# Antibody substitutions against a Phocaeicola sigma-70 region 2 domain

A tryptophan on one of the target's helices was the landmark of this binding site, surrounded by isoleucines and charged side chains. The target was an RNA polymerase sigma-70 region 2 domain-containing protein from Phocaeicola, and the sequence used may represent only one domain of it. The binder was an antibody Fv of 233 residues. All structures and outcomes reported here were computed, and no affinity was measured.

Target sequence: MDTTDDFDIKDLISELQANSKKAYTQLYNKYSALLYSFVFKLTKSDTLSQDIVQEAFIKIWINRKELSIDISIKSYLFHLVPNLQ

Starting design: VH: EVQLQQPGPVLVKPGASVRMSCKASGYDFDDNPMNWVKQSHGKSLEWIGIIIEELDYIKYNQKFKGKATLTVDTSSSTAYMELNSLTSEDSAVYYCTRHKILKNGVSAMAYWGQGTSVTVSS VL: DVVLTQTPLSLPVNIGDQASISCKSTKSLVDGGGITSLDWYLQKPGQSPQLLIYLVSNRYSGVPDRFSGSGSGTDFTLKISRVEAEDLGVYYCFQDRFPSTFGSGTKLEIK

Numbering runs sequentially along each chain, without an antibody numbering scheme. Binder residues are marked heavy-chain or light-chain, and all others belong to the target.

In the starting model, heavy-chain CDR-H2 lay against the tryptophan, Trp61, and against Tyr24 and Ile58. CDR-H3 met the stretch from Ile62 to Glu66. On the light chain, CDR-L3 reached Glu55, Lys59 and Pro82, while CDR-L1 made backbone hydrogen bonds with the segment from His79 to Asn83. Each variant carried one substitution and was compared with the current lead, the best design up to that point.

## CDR-L3 and CDR-H3 along Glu55 to Glu66

Light-chain F98L, in CDR-L3, was predicted to be neutral, and the starting design remained the lead. Like the phenylalanine, the leucine packed against Glu55 and hydrogen-bonded to it through the backbone, suggesting that an aromatic ring was unnecessary. Elsewhere, heavy-chain His99 lost contact with Ile62 and light-chain Asp96 lost its salt bridge to Lys59, with no evident net cost.

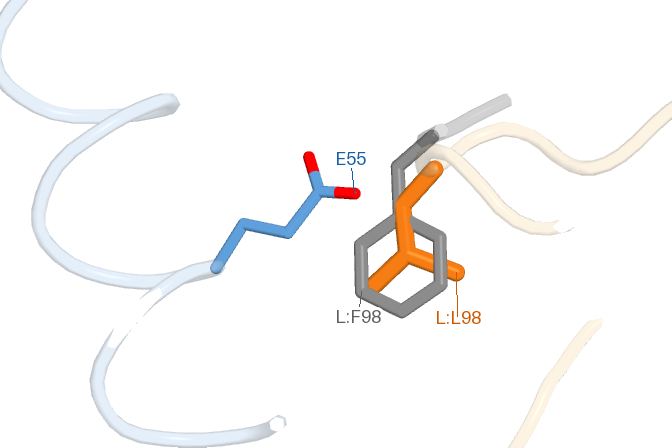
Light-chain F98L is shown beside Glu55, with the old side chain in gray, the new one in orange and the target in blue. Only one of the repeated predictions is pictured each time, with dashes for its possible hydrogen bonds; some don't hold up in repeat predictions, and the text doesn't count them.

With heavy-chain S107A, in CDR-H3, predicted affinity fell sharply, and the variant was discarded. The serine had hydrogen-bonded to Asn63 through both its backbone and its side chain. Alanine lacks the hydroxyl, which may have helped anchor the loop. The variant could not be placed reliably on the target, however, so the particular contacts lost were unknown.

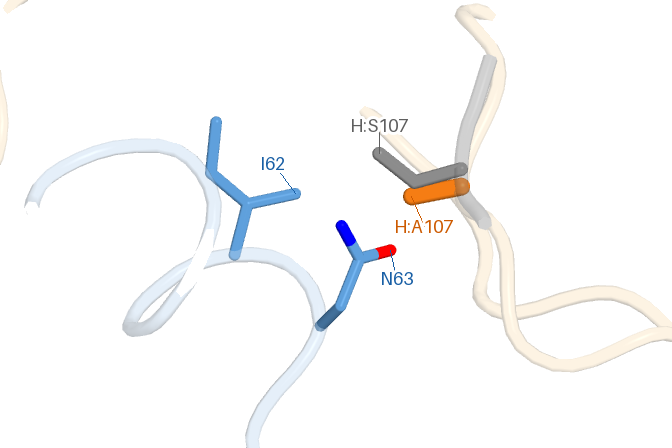
Heavy-chain S107A is shown with Ile62 and Asn63 of the target.

Light-chain D96G, in CDR-L3, was predicted to be strongly deleterious and was also dropped. The aspartate had paired with Lys59, whereas the glycine variant had no dependable binding geometry. Loss of the salt bridge was probably not the whole cause, since it had also disappeared in the neutral light-chain F98L variant. Glycine removes a negative charge and frees the backbone, so it may have unsettled the loop as well.

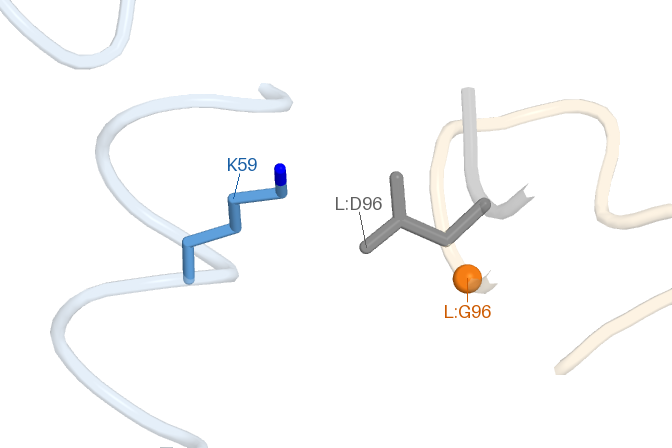
Light-chain D96G is shown next to Lys59 of the target.

Predicted affinity rose with heavy-chain I101P, in CDR-H3, and this variant became the current lead. Proline packed against Lys65 and Glu66, just as isoleucine had. The differences lay elsewhere: heavy-chain Ser107 traded its side-chain hydrogen bond with Asn63 for one to the backbone of Ile62, and also packed against that residue, while heavy-chain Pro33 lost its contact with Ile62. Proline restricts the backbone and may have settled the loop into a better fit, although the contacts did not establish a cause.

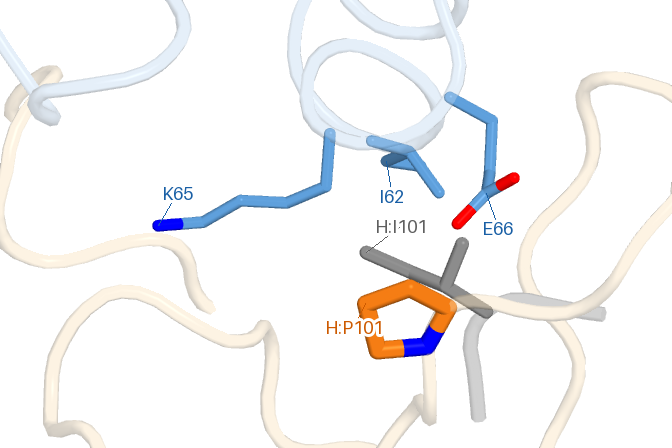
Heavy-chain I101P is shown with Ile62, Lys65 and Glu66 of the target.

Heavy-chain G105V, in the same loop, left predicted affinity essentially unchanged and was not adopted. The glycine had only grazed Asn63, Glu66 and Tyr76, whereas valine packed against Glu66, Leu67 and Tyr76. There was evidently room for a small branched side chain, but the added contact brought no gain. One possibility is that it was offset by strain, since valine tolerates fewer backbone conformations than glycine.

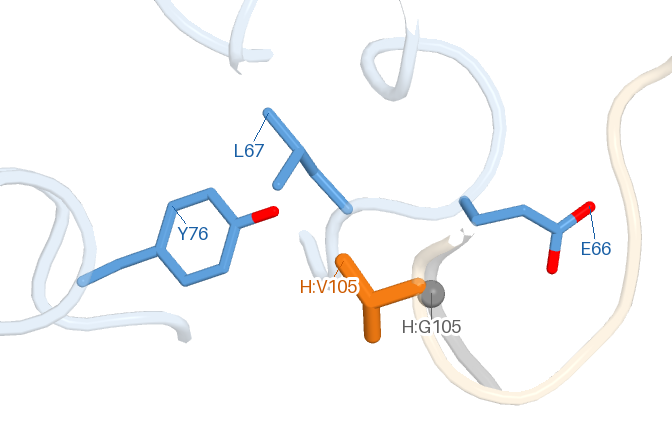
Heavy-chain G105V is shown with Glu66, Leu67 and Tyr76 of the target.

The predicted effect of heavy-chain P101Y was neutral, so the proline stayed. Tyrosine kept the packing against Lys65 and Glu66, extended it to Asn63 and added a hydrogen bond to Arg64. Meanwhile, heavy-chain Ser107 left Ile62 and regained its side-chain bond to Asn63. Neither a rigid proline nor the serine's shift toward Ile62 was therefore required to match the lead. Tyrosine may have achieved through wider contact what proline achieved through loop shape.

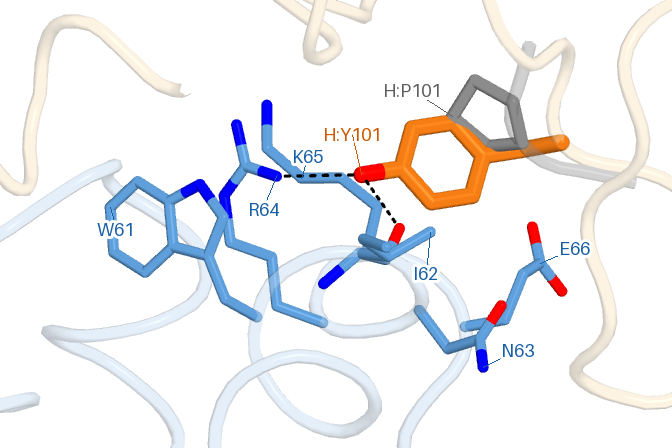
Heavy-chain P101Y is shown beside the target stretch from Trp61 to Glu66.

## CDR-L1 at His79, and CDR-H1 and CDR-H2 around Trp61

Light-chain G33R, in CDR-L1, lowered predicted affinity and was not kept. The glycine had formed a backbone-to-backbone hydrogen bond with His79, which gave way to arginine packing against Tyr76 and His79. Changes spread across the interface. Light-chain Asp96 lost its salt bridge to Lys59, and light-chain Phe98 no longer packed against Glu55 and Ile58. Glu55 instead gained a hydrogen bond from heavy-chain Tyr57, along with packing and a salt bridge from heavy-chain Lys59. The long side chain appeared to disrupt the close backbone pairing and shift the binder, and the new contacts did not compensate.

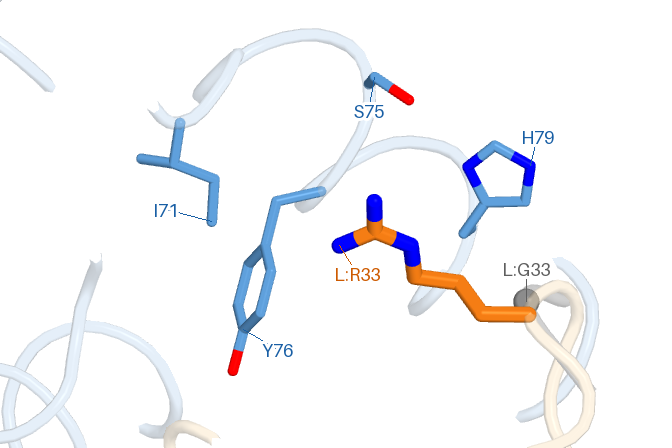
Light-chain G33R is shown with Ile71, Ser75, Tyr76 and His79 of the target.

No appreciable change in predicted affinity followed heavy-chain D31N, in CDR-H1, and the lead was unchanged. The aspartate had packed against and hydrogen-bonded to Asn19, bonded to Arg64 through its backbone, and formed salt bridges with Arg64 and Lys65. The uncharged asparagine made no persistent contact with the target. The contacts did not explain why this cost so little, although exposed charge pairs often contribute modestly because water competes for them.

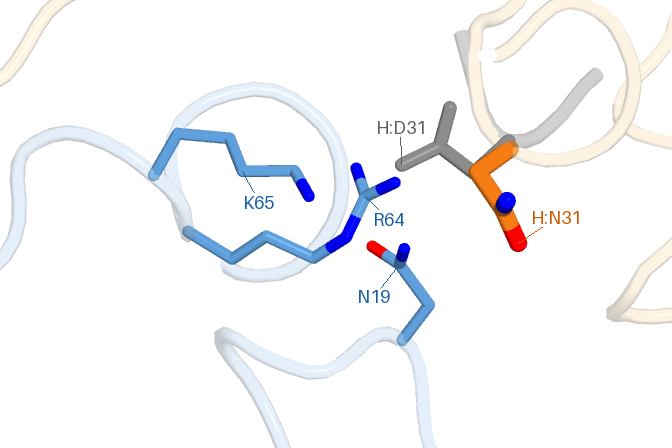
Heavy-chain D31N is shown with Asn19, Arg64 and Lys65 of the target.

Heavy-chain L55R, in CDR-H2, produced a large fall in predicted affinity and was rejected. The leucine had packed against the rings of Tyr24 and Trp61, while the arginine variant yielded no trustworthy complex. A compact hydrophobic side chain probably suited this aromatic patch better than a long, charged one. A positive charge might also have been repelled by nearby Lys21.

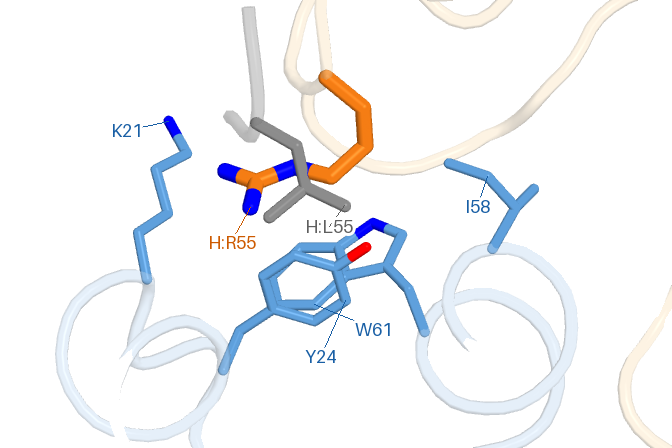
Heavy-chain L55R is shown with Lys21, Tyr24, Ile58 and Trp61 of the target.

Light-chain D31N, in CDR-L1, was predicted to be beneficial and joined heavy-chain I101P in the current lead. The aspartate had made only marginal contact with His79, Leu80, Val81 and Asn83, whereas the asparagine packed against His79. The side chains are similar in size, but an amide is easier to withdraw from water and can donate hydrogen bonds. Removing the charge plausibly let this position sit closer to a largely uncharged segment of the target.

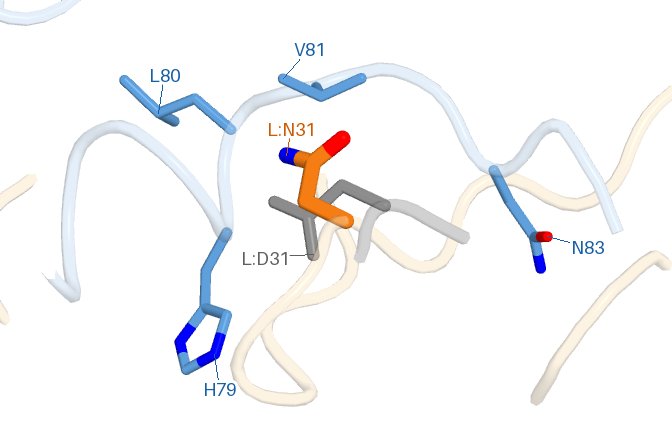
Light-chain D31N is shown with His79, Leu80, Val81 and Asn83 of the target.

Predicted affinity fell with heavy-chain I52F, in CDR-H2, so the isoleucine was retained. Phenylalanine packed against the same residues, Ile58 and Trp61, but its surroundings changed. Heavy-chain Glu54 lost contact with Trp61, heavy-chain Asp56 lost its salt bridge to Lys21, and heavy-chain Pro101 moved off Glu66. In exchange, heavy-chain Asp31 gained a salt bridge to Lys21 and a backbone hydrogen bond to Trp61, and heavy-chain Asn32 bonded to Arg64. The pattern suggested that the larger ring could be accommodated only by displacing its neighbours.

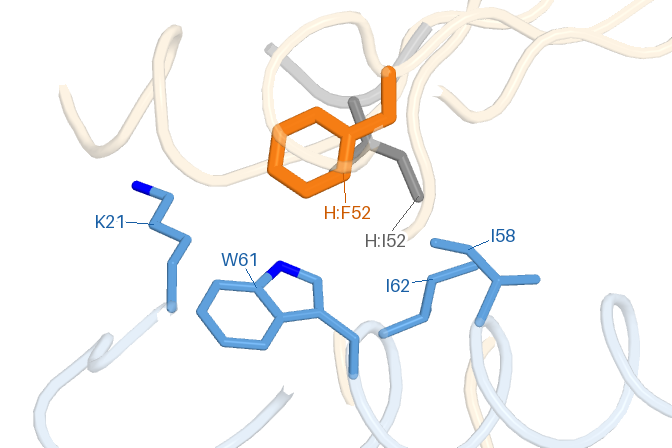
Heavy-chain I52F is shown with Lys21, Ile58, Trp61 and Ile62 of the target.

Heavy-chain L55K was predicted to be severely deleterious and was set aside. As with arginine, no reliable bound arrangement emerged in place of the leucine's packing on Tyr24 and Trp61. Together, these variants suggested that the patch was intolerant of long, positively charged side chains. They did not separate the effect of the charge from that of losing leucine's shape.

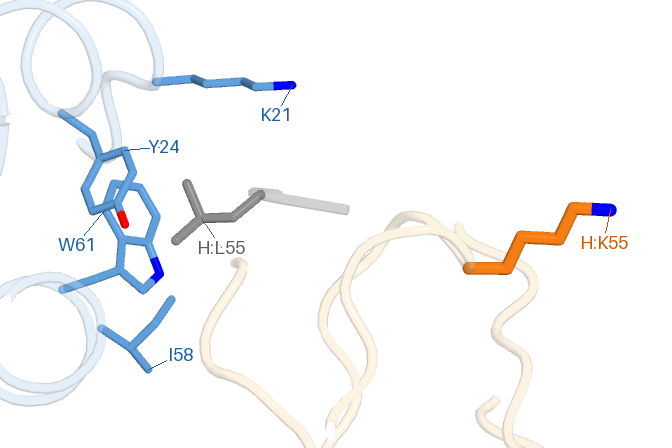
Heavy-chain L55K, laid onto the earlier design's pose, is shown with Lys21, Tyr24, Ile58 and Trp61 of the target.

## The light-chain loops at Glu55 and Pro82

Light-chain R97T, in CDR-L3, reduced predicted affinity and was not carried forward. The arginine had packed against Pro82, while the threonine merely brushed Glu55 and Lys59. Arginine's long chain can serve as a packing surface, and threonine was probably too short to reach the proline.

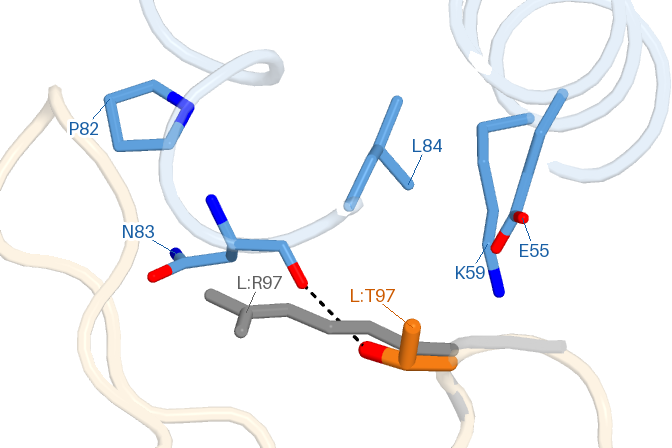
Light-chain R97T is shown with Glu55, Lys59, Pro82, Asn83 and Leu84 of the target.

Light-chain F98L, tested this time in the current lead, was again predicted to be neutral, and the phenylalanine stayed. In this background the ring had packed against both Glu55 and Ile58. Leucine lost the Ile58 contact but kept the packing and backbone hydrogen bond to Glu55, suggesting that the extra reach of the ring contributed little.

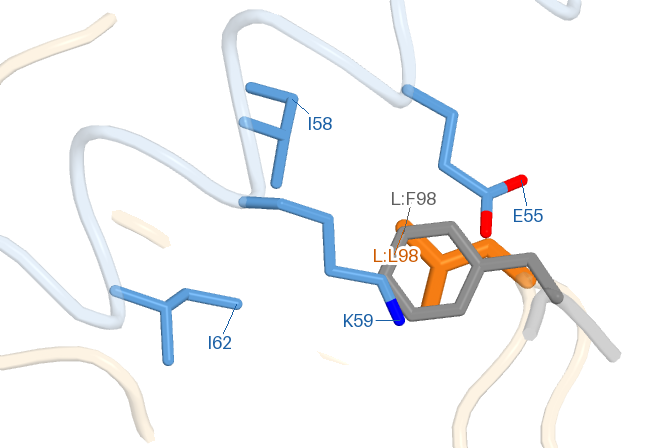
Light-chain F98L is shown with Glu55, Ile58, Lys59 and Ile62 of the target.

With light-chain G32L, in CDR-L1, predicted affinity rose, and the variant became the current lead. The glycine had offered only backbone hydrogen bonding with His79. Leucine preserved this, added backbone bonding with Val81, and packed against Phe38, His79, Val81, Pro82 and Asn83. Light-chain Val30 also gained packing against Asn83, and light-chain Asn31 against Leu80. The leucine appeared to fill a partly hydrophobic space that glycine had left empty, without disturbing the backbone pairing.

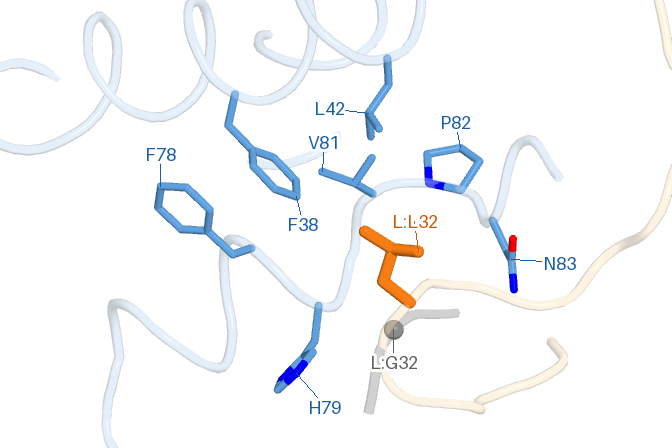
Light-chain G32L is shown with Phe38, Leu42, Phe78, His79, Val81, Pro82 and Asn83 of the target.

## What the predictions favored at this site

The best design combined heavy-chain I101P with light-chain D31N and G32L. Its predicted affinity was far higher than that of the starting design, and its interface was modelled with confidence.

Final design: VH: EVQLQQPGPVLVKPGASVRMSCKASGYDFDDNPMNWVKQSHGKSLEWIGIIIEELDYIKYNQKFKGKATLTVDTSSSTAYMELNSLTSEDSAVYYCTRHKPLKNGVSAMAYWGQGTSVTVSS VL: DVVLTQTPLSLPVNIGDQASISCKSTKSLVNLGGITSLDWYLQKPGQSPQLLIYLVSNRYSGVPDRFSGSGSGTDFTLKISRVEAEDLGVYYCFQDRFPSTFGSGTKLEIK

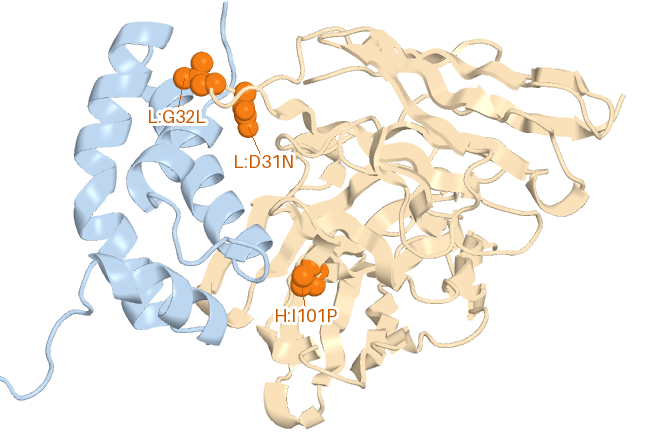
The final complex is shown with the target in pale blue, the binder in pale orange and the side chains that differ from the start as orange spheres.

Around Tyr24, Ile58 and Trp61, the predictions favored medium-sized aliphatic side chains, namely heavy-chain Ile52 and Leu55. Along Ile62 to Glu66, they favored the small hydroxyl of heavy-chain Ser107, with proline or tyrosine at heavy-chain position 101. In CDR-L3, they favored an acidic light-chain Asp96 opposite Lys59 and a long light-chain Arg97 reaching Pro82, while light-chain position 98 accepted phenylalanine or leucine.

From His79 to Asn83, the predictions favored backbone pairing with CDR-L1, supported by an uncharged light-chain Asn31, a hydrophobic light-chain Leu32 directed toward Phe38, and a compact light-chain Gly33. Extra packing at heavy-chain position 105 and the charge at heavy-chain position 31 made little predicted difference.

The changes to avoid, according to these predictions, were a positive charge at heavy-chain position 55, a bulky ring at heavy-chain position 52, arginine at light-chain position 33, and trimming back heavy-chain Ser107, light-chain Asp96 or light-chain Arg97.